# Fitting a nanobody to a strand and its flanking loops on cysteine dioxygenase

This site on cysteine dioxygenase poses a mixed chemical problem. A strand offers backbone hydrogen-bonding groups, nearby arginines carry positive charge, and leucines and prolines form nonpolar patches. A binder has to satisfy polar and greasy surfaces that lie side by side.

The target sequence is: MSFIAPNPAPPAKPLAAPLAAMLADIAAAARAPEAERPGRVAAAIAPYLAVPDLLAPGACPCNPERYVRHLLHADPAGGYAVVALAWRPGQMSPVHAHRTWCALGVYRGTLTEGHYAPGTSGTPRQTGSVLRPRGATCHGPADPALIHRLANLSGEEAVSIHVYGVPYERFGADVNLVYAD

The starting binder, a 126-residue nanobody, is: QVQLVESGGGLVQPGGSLRLSCAASGSTSGTYPRGWYRQAPGKQRELVAHISVFDYALYADSVKGRFTISRDNAKNTVYLQMNSLKPEDTAVYYCNEALDDDIFRPLGDDDDYASWGQGTQVTVSS

In silico complex, binder last:
Amino acid sequence: MSFIAPNPAPPAKPLAAPLAAMLADIAAAARAPEAERPGRVAAAIAPYLAVPDLLAPGACPCNPERYVRHLLHADPAGGYAVVALAWRPGQMSPVHAHRTWCALGVYRGTLTEGHYAPGTSGTPRQTGSVLRPRGATCHGPADPALIHRLANLSGEEAVSIHVYGVPYERFGADVNLVYAD
Amino acid sequence: QVQLVESGGGLVQPGGSLRLSCAASGSTSGTYPRGWYRQAPGKQRELVAHISVFDYALYADSVKGRFTISRDNAKNTVYLQMNSLKPEDTAVYYCNEALDDDIFRPLGDDDDYASWGQGTQVTVSS
């Protein structure tokens, strides 16, 4: 076994009630059949994106060098994990597809999502972009043809909530299929 | 400029317990992820336990079920409860404060933004 689920922590301070509620709704949605799961998980996130105290101020600090993940929860059975991504102005993901199903919602700020098609030379070609303001969601299956990049092109920090269908320990290798520049 | 001070190390018999503490001072904002790492002589530093801002804990396979990480934000202190200690747990234990939970990616220049303590020796007797 490459991973043993974490032992539950001893009783700790309760999560804020909206965060605990969102995590419970995500857990319920994640039990759906895989084809329906990304959409149901996105729908589970959506009502919480307008809740001002979902994540405490200062809880998701940025790293000045790159966008970063903050771990909110991982399924004890290893089926998914929930992260908040923090983006300073100018930070962006690589151009990538996903190796697993995924869902996300924008909690603070605005992200720009670039869309790409596979290129004939192996370099993806941008086909469009969409603004994703606070409250926006999106989701998708594991599909190498669904190529995108998230970027914070605004002047303010952004936070987005993401769910990926692998255990957290595999987020470094098993979430993104990254295309070379 | 966060300063981290570990305490609670020492000599203990196999099967014994210790509790390490790591107090942070000089922090001016936010709660950050915290971790415990260890380094035995001749070996590379390895993760022992990590706790996110949201109190989700991660453990190395070798310590799961025996060690528990926790934090007390009012005291800016993180703890490592170590039970059922084995001679293989002998090492210098370091705490850190990190900017994020991306602890499984290949290491880059992120050490410039993490703060580390000086270390505390744990020796599980021969």
């Amino acid at each position: 076994m490459s991973f043993i689920a974490p032992n539950p922590a001893p009783p700790a301070k309760p999560l804020a009630a909206p965060l605990a509620a969102m995590l419970a709704d995500i857990a319920a949605a994640a039990r759906a059949p895989e084809a329906e799961r990304p959409g149901r998980v996105a729908a589970a996130i959506a009502p919480y994106l307008a809740v001002p105290d979902l994540l405490a101020p200062g809880a998701c600090p940025c790293n000045p060098e790159r966008y970063v993940r903050h771990l909110l929860h991982a399924d004890p059975a290893g089926g998914y994990a929930v992260v908040a991504l923090a983006w300073r102005p100018g930070q962006m993901s690589p151009v990538h597809a996903h190796r697993t199903w995924c869902a996300l919602g924008v909690y603070r700020g605005t992200l720009t999502e670039g869309h790409y098609a596979p290129g004939t030379s192996g370099t993806p070609r941008q086909t469009g972009s969409v603004l994703r303001p606070r409250g926006a969601t999106c989701h998708g299956p594991a599909d190498p043809a669904l190529i995108h990049r998230l970027a914070n092109l605004s002047g303010e920090e952004a936070v987005s909530i993401h769910v990926y269908g692998v255990p957290y320990e595999r987020f470094g290798a098993d979430v993104n299929l990254v295309y070379a520049d | 400029q966060v300063q981290l001070v570990e305490s609670g190390g020492g000599l203990v018999q196999p099967g014994g317990s210790l509790r390490l503490s790591c107090a942070a001072s000089g922090s001016t904002s936010g709660t950050y992820p915290r971790g415990w790492y260890r380094q035995a002589p001749g070996k590379q530093r390895e993760l022992v336990a990590h706790i996110s801002v949201f109190d989700y804990a991660l453990y190395a396979d070798s310590v799961k079920g025996r060690f528990t990480i926790s934090r007390d934000n009012a005291k800016n202190t993180v703890y490592l409860q170590m039970n059922s200690l084995k001679p293989e747990d002998t090492a210098v234990y370091y705490c850190n404060e990190a900017l994020d939970d991306d602890i499984f990616r290949p290491l880059g220049d992120d050490d410039d933004y993490a703060s580390w303590g000086q270390g505390t020796q744990v020796t599980v007797s021969s």

All structures and binding outcomes here are computed predictions, not measurements. Numbering is sequential along each chain and follows no antibody scheme. Each step makes two edits to the parent, the best binder so far, and is compared with it.

## CDR1, CDR2 and the approach to the strand

The first step pairs Y32->D with L58->D, and computed binding goes down sharply. In the parent, Y32 rests on target P61, and L58 lies against target L71 and Y168. The variant cannot be placed reliably. Both edits put a carboxylate against a largely nonpolar surface, which probably costs hydration with little in return.

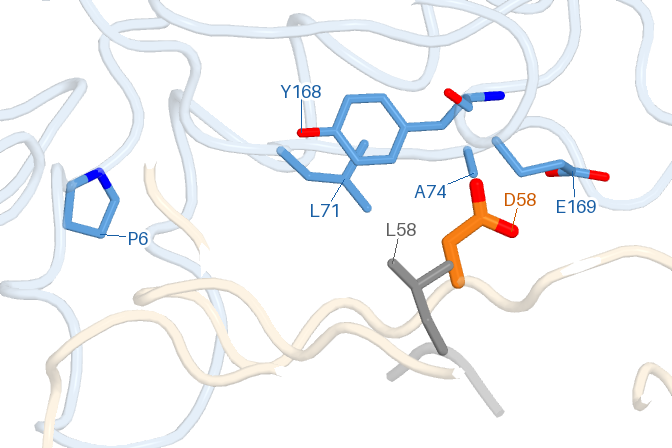
L58->D near target L71 and Y168, with the old side chain gray, the new one orange and target residues blue. Only one of the repeated predictions is pictured each time, with dashes for its possible hydrogen bonds; the discussion ignores those that don't recur across predictions.

With Y32->N and D100->Q, computed binding drops steeply. Binder D100 forms a salt bridge with target R66 and touches target V68. Glutamine removes that charge, while asparagine removes the ring beside target P61. The variant's position is too uncertain to say which loss matters.

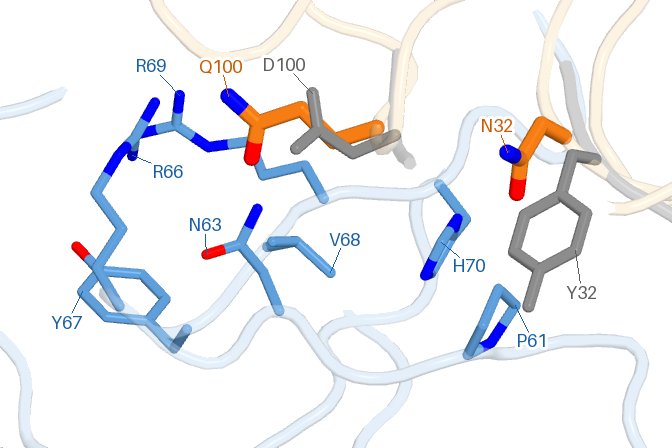
D100->Q and Y32->N near target P61, R66, V68 and R69.

Next come F54->M and Y56->W, and computed binding goes up. F54 reaches target L19, L55, A59, C60 and L72, whereas methionine keeps only L72. Y56 lies along target L71, H73 and A74. Tryptophan retains these, adds target L72 and P8 through P11, and moves the hydrogen bond from the backbone of A74 to that of L72.

The pose shifts too. Binder S52 and L58 let go of target L71, while binder L47 meets target I4, L58 meets P8, and A57 pairs with the backbone of A9. The broad indole plausibly bridges the target's strand and its proline-rich N-terminal loop, though neither edit is tested alone. This design becomes the parent.

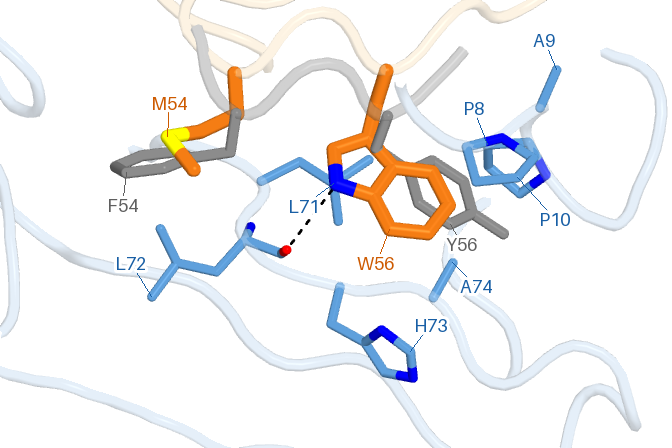
Y56->W and F54->M with target P8 through P10 and L71 through A74.

## The arginine patch and the N-terminal loop

Computed binding goes far down with Y59->D and D100->N. Binder Y59 pairs with target A5 through its backbone. D100 holds target R66, touches V68 and R69, and now hydrogen-bonds to the R69 backbone. No dependable complex emerges. Asparagine keeps aspartate's shape, so the lost charge is a suspect, but the new acid at position 59 could also be responsible.

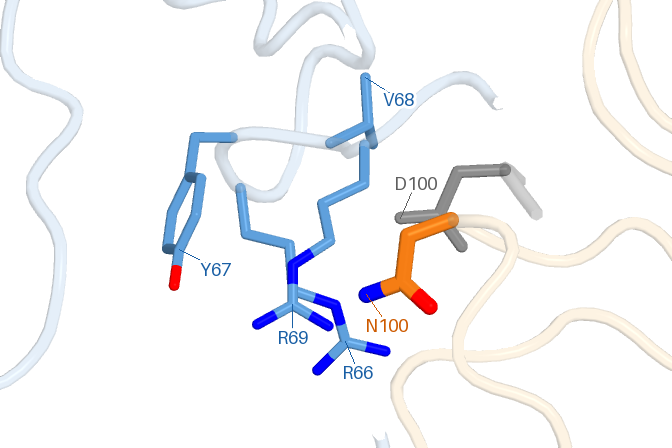
D100->N beside target R66 through R69.

Combining V53->L with D100->Y also sends computed binding far down. Binder V53 touches target A59, and leucine is a modest enlargement. Tyrosine puts a bulky neutral ring where a short acid meets the target's arginines. That seems the harsher change, but the variant has no trustworthy pose to confirm it.

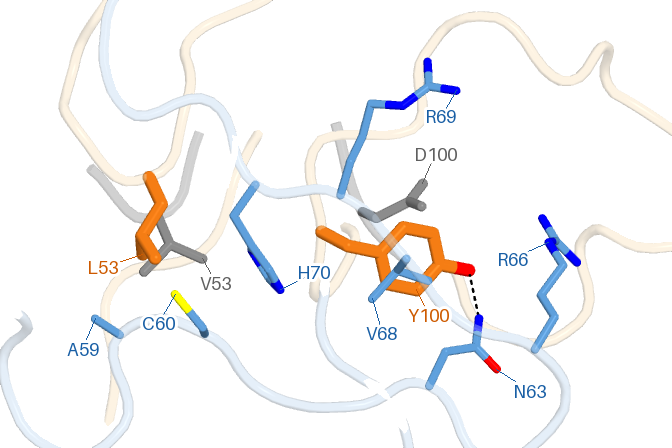
D100->Y and V53->L near target A59, R66, V68 and R69.

The step with D55->W and I103->Y brings a large fall in computed binding. Binder D55 touches target P11 and binder I103 touches target I4, both in the N-terminal loop. The variant finds no settled position. The larger rings may crowd that loop, although the contacts do not establish a cause.

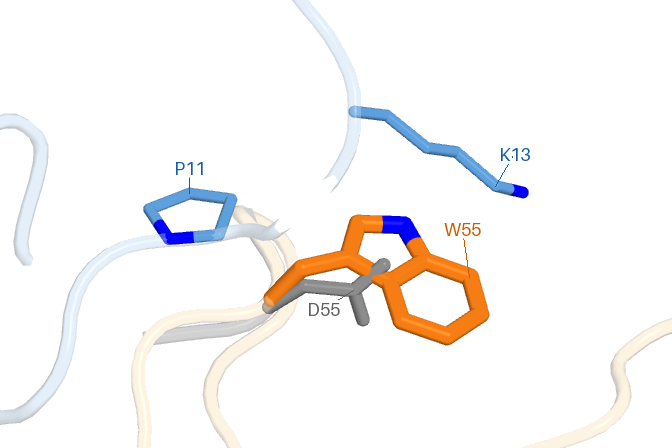
D55->W near target P11 and K13, with the variant laid onto the parent's pose.

After L58->S and D102->N, computed binding is much lower. Binder L58 sits against target P8 and Y168, and binder D102 forms a salt bridge with target R69. Placement becomes unreliable, perhaps because a hydrophobic contact and a charge pair are given up together.

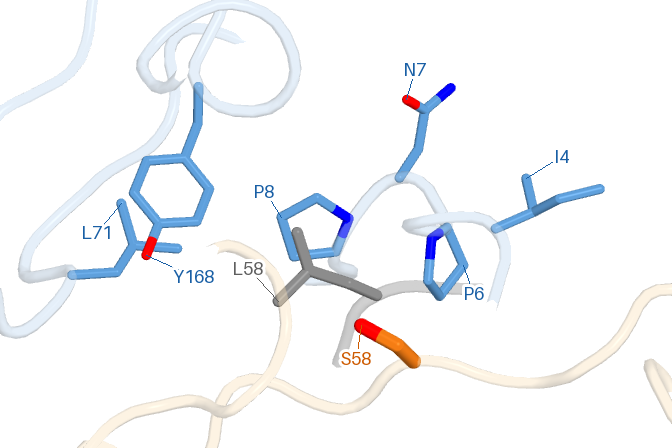
L58->S among target P6, P8, L71 and Y168.

Y32->L with D100->V pushes computed binding down a long way. Leucine offers target P61 a nonpolar partner in place of tyrosine, but valine can reproduce neither D100's salt bridge nor its side-chain hydrogen bonding. No credible pose results, and the blame cannot be divided.

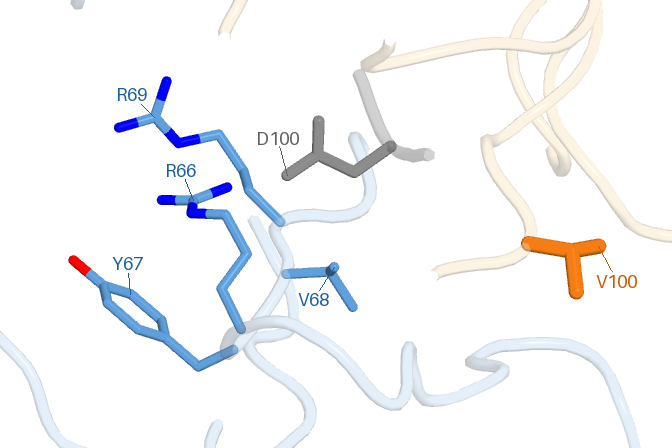
D100->V beside target R66 through R69, with the variant laid onto the parent's pose.

## The rim of the site

When V53->L is paired with F104->N, computed binding goes up. Position 53 moves its contact from target A59 to P61. F104 spreads over target Y168, E169, F171 and G172, and asparagine trades all that for a hydrogen bond to the F171 backbone. This edge may suit a polar group, or the leucine may supply the gain. Both edits pass into the new parent. Because V53->L is tolerated here, D100->Y looks the likelier cause of the earlier drop.

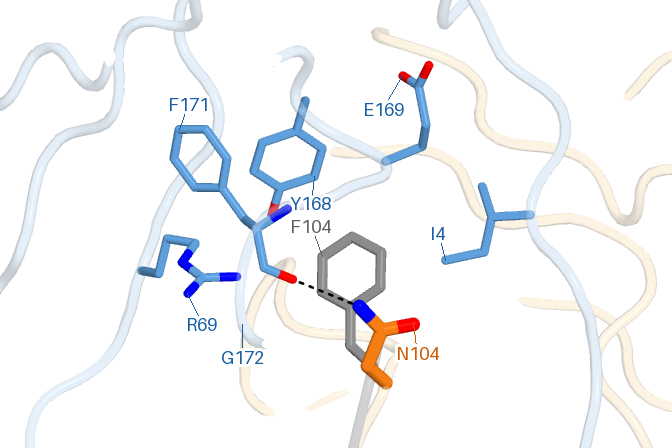
F104->N near target Y168, E169, F171 and G172.

S52->M and D112->E take computed binding down sharply. Binder S52 only grazes target L71, while methionine leans on both L71 and Y168. However, binder D112's salt bridge with target R66 disappears, and the longer glutamate lies near the like-charged target E65. Binder L58 loses target Y168, and binder Y59 and D61 lose their backbone bonds to target A5 and F3. A few new side-chain contacts apparently do not compensate.

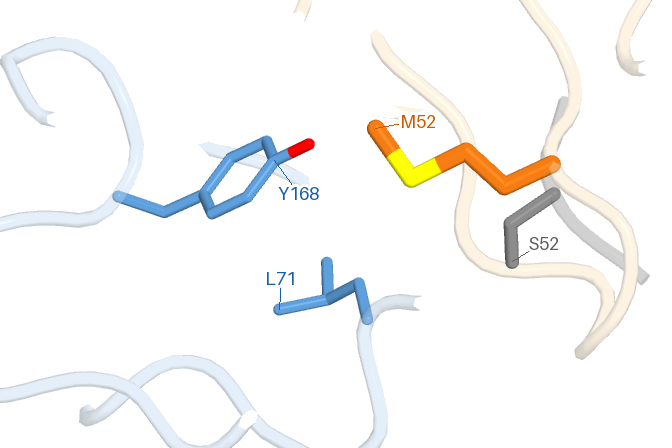
S52->M beside target L71 and Y168.

Computed binding again falls heavily with L53->I and D112->E. Isoleucine adds target A59 and H70 to the P61 contact, but glutamate finds no steady partner. The same backbone bonds to target A5 and F3 vanish. D112->E is common to both steps, which suggests that the extra methylene misplaces the charge, without proving it.

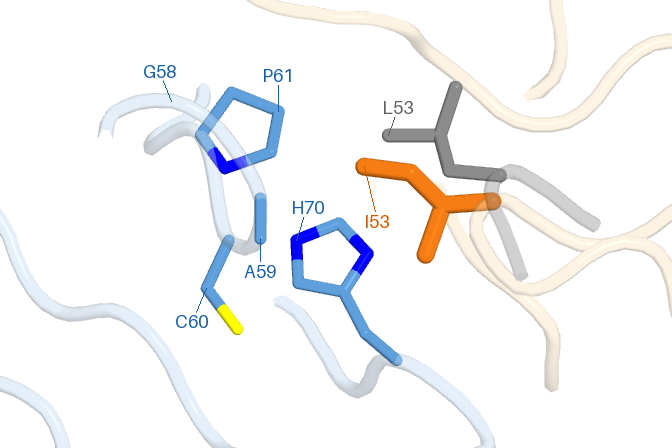
L53->I near target A59, P61 and H70.

For L99->N with D100->W, computed binding goes down by a wide margin. Binder L99 touches target N63. In this parent, D100 lacks the R66 salt bridge but still fits against target V68 and R69 and bonds to the R69 backbone. The variant cannot be positioned with confidence, and an indole may simply be too large here.

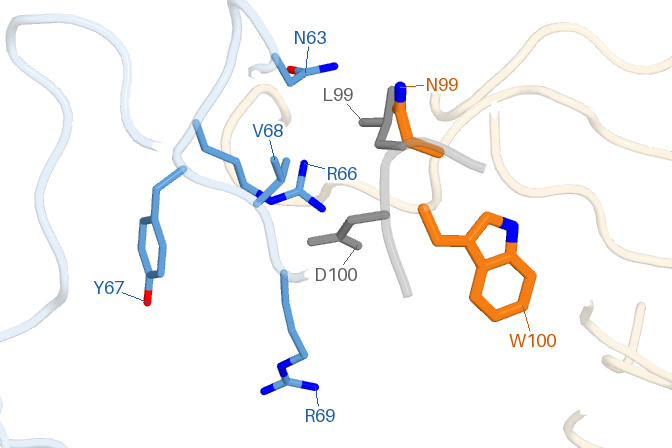
D100->W and L99->N near target N63, V68 and R69, with the variant laid onto the parent's pose.

L53->F and Y59->L lower computed binding greatly. Phenylalanine keeps target P61 and adds H70, but position 59 loses its backbone bond to target A5. Binder W56 and D61 also lose their bonds to target L72 and F3, and L58 leaves target Y168. Leucine has the same backbone groups as tyrosine, so the effect is presumably indirect, through the seating of CDR2.

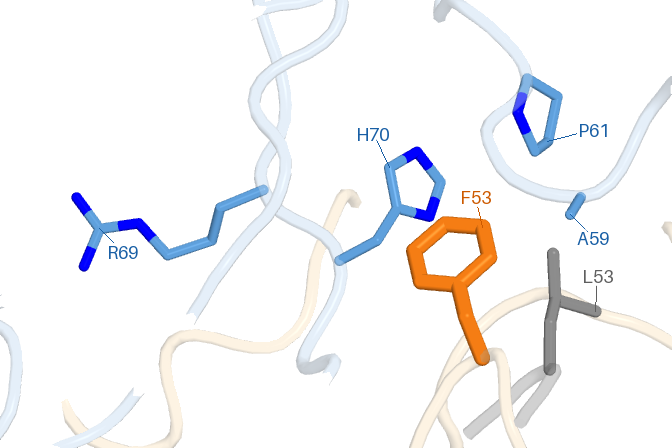
L53->F near target A59, P61 and H70.

With N104->H and D112->F, computed binding stays about level, and the parent is kept. Histidine exchanges the bond to target F171 for bonds to the Y168 and E169 backbones, and touches target I4, Y168, F171 and G172. Phenylalanine gives up the R66 salt bridge and gains no partner. Either the edits offset each other, or that salt bridge is dispensable.

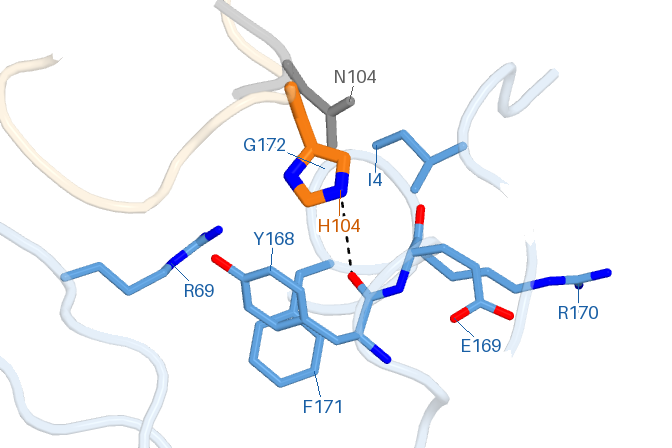
N104->H among target I4, Y168, E169, F171 and G172.

## The loop tips on either side of the strand

Restoring the starting residues through L53->V and M54->F makes computed binding go down. Valine returns from target P61 to A59. The parent's methionine only brushes its neighbors, while phenylalanine regains target L19, L55, A59, C60 and L72. Yet binder D61 loses its hold on target F3 and A5. Filling this patch may pull the binder away from the N-terminal loop, though the two edits are not separated.

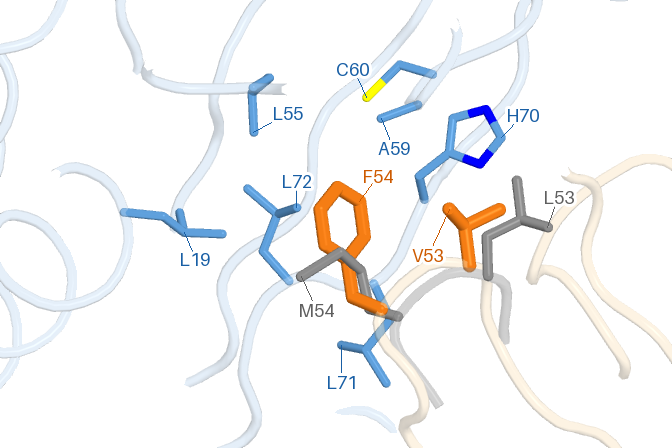
M54->F and L53->V near target L19, L55, A59, C60 and L72.

L99->F with D101->Q produces a steep drop in computed binding. Binder L99 touches target N63. D101 pairs backbone to backbone with target R69, lies against H70 and L71, and also hydrogen-bonds to target L71 and Y168. The variant has no reliable pose. A longer, neutral side chain could upset that network, as could the ring at position 99.

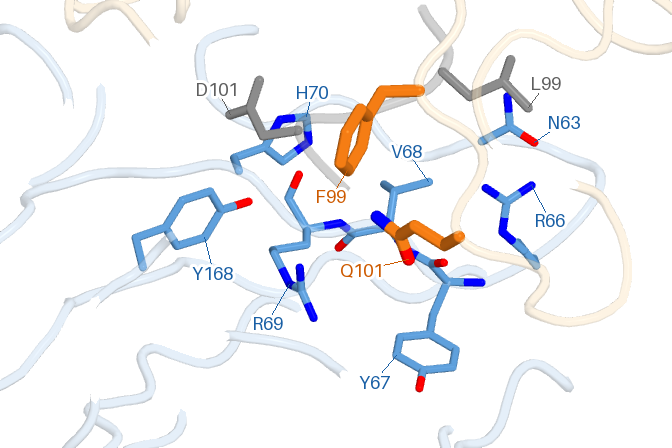
D101->Q and L99->F near target N63, R69, H70 and Y168, with the variant laid onto the parent's pose.

## What this target asks of a binder

The best design carries V53->L, F54->M, Y56->W and F104->N. Its computed binding is far above that of the start, and its interface is predicted with confidence.

Its sequence is: QVQLVESGGGLVQPGGSLRLSCAASGSTSGTYPRGWYRQAPGKQRELVAHISLMDWALYADSVKGRFTISRDNAKNTVYLQMNSLKPEDTAVYYCNEALDDDINRPLGDDDDYASWGQGTQVTVSS

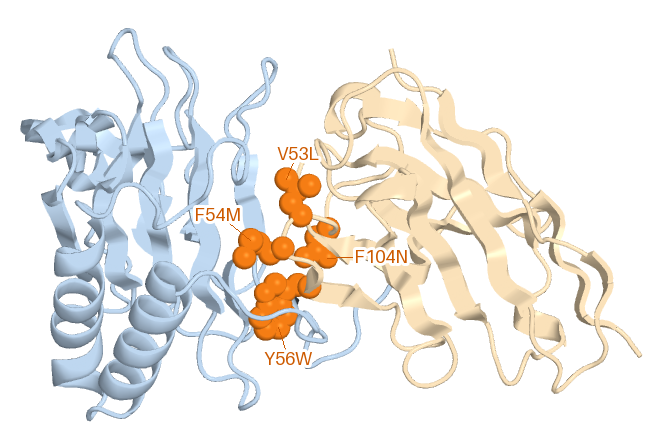
The final complex, with the target pale blue, the binder pale orange and side chains that differ from the start as orange spheres.

The predictions favor a binder that holds the target's strand and N-terminal loop together. In CDR2, that means a broad aromatic at 56, a leucine-like side chain at 58, and leucine at 53 paired with methionine at 54. Binder A57, Y59 and D61 should stay seated for backbone bonds to target A9, A5 and F3.

In CDR3, they favor short acids at 100 through 102, along the strand around target R69. Position 104 accommodates asparagine or histidine, both of which bond to the target backbone. Aspartate at 112 meets target R66, though it may not be essential.

The changes to avoid are replacements of those three acids, polar residues at 58, glutamate at 112 and added bulk that unseats CDR2. Since every edit comes with a partner, these remain inferences. Across the run, extra local contact repeatedly fails to raise computed binding when the backbone bonds to the N-terminal loop are lost.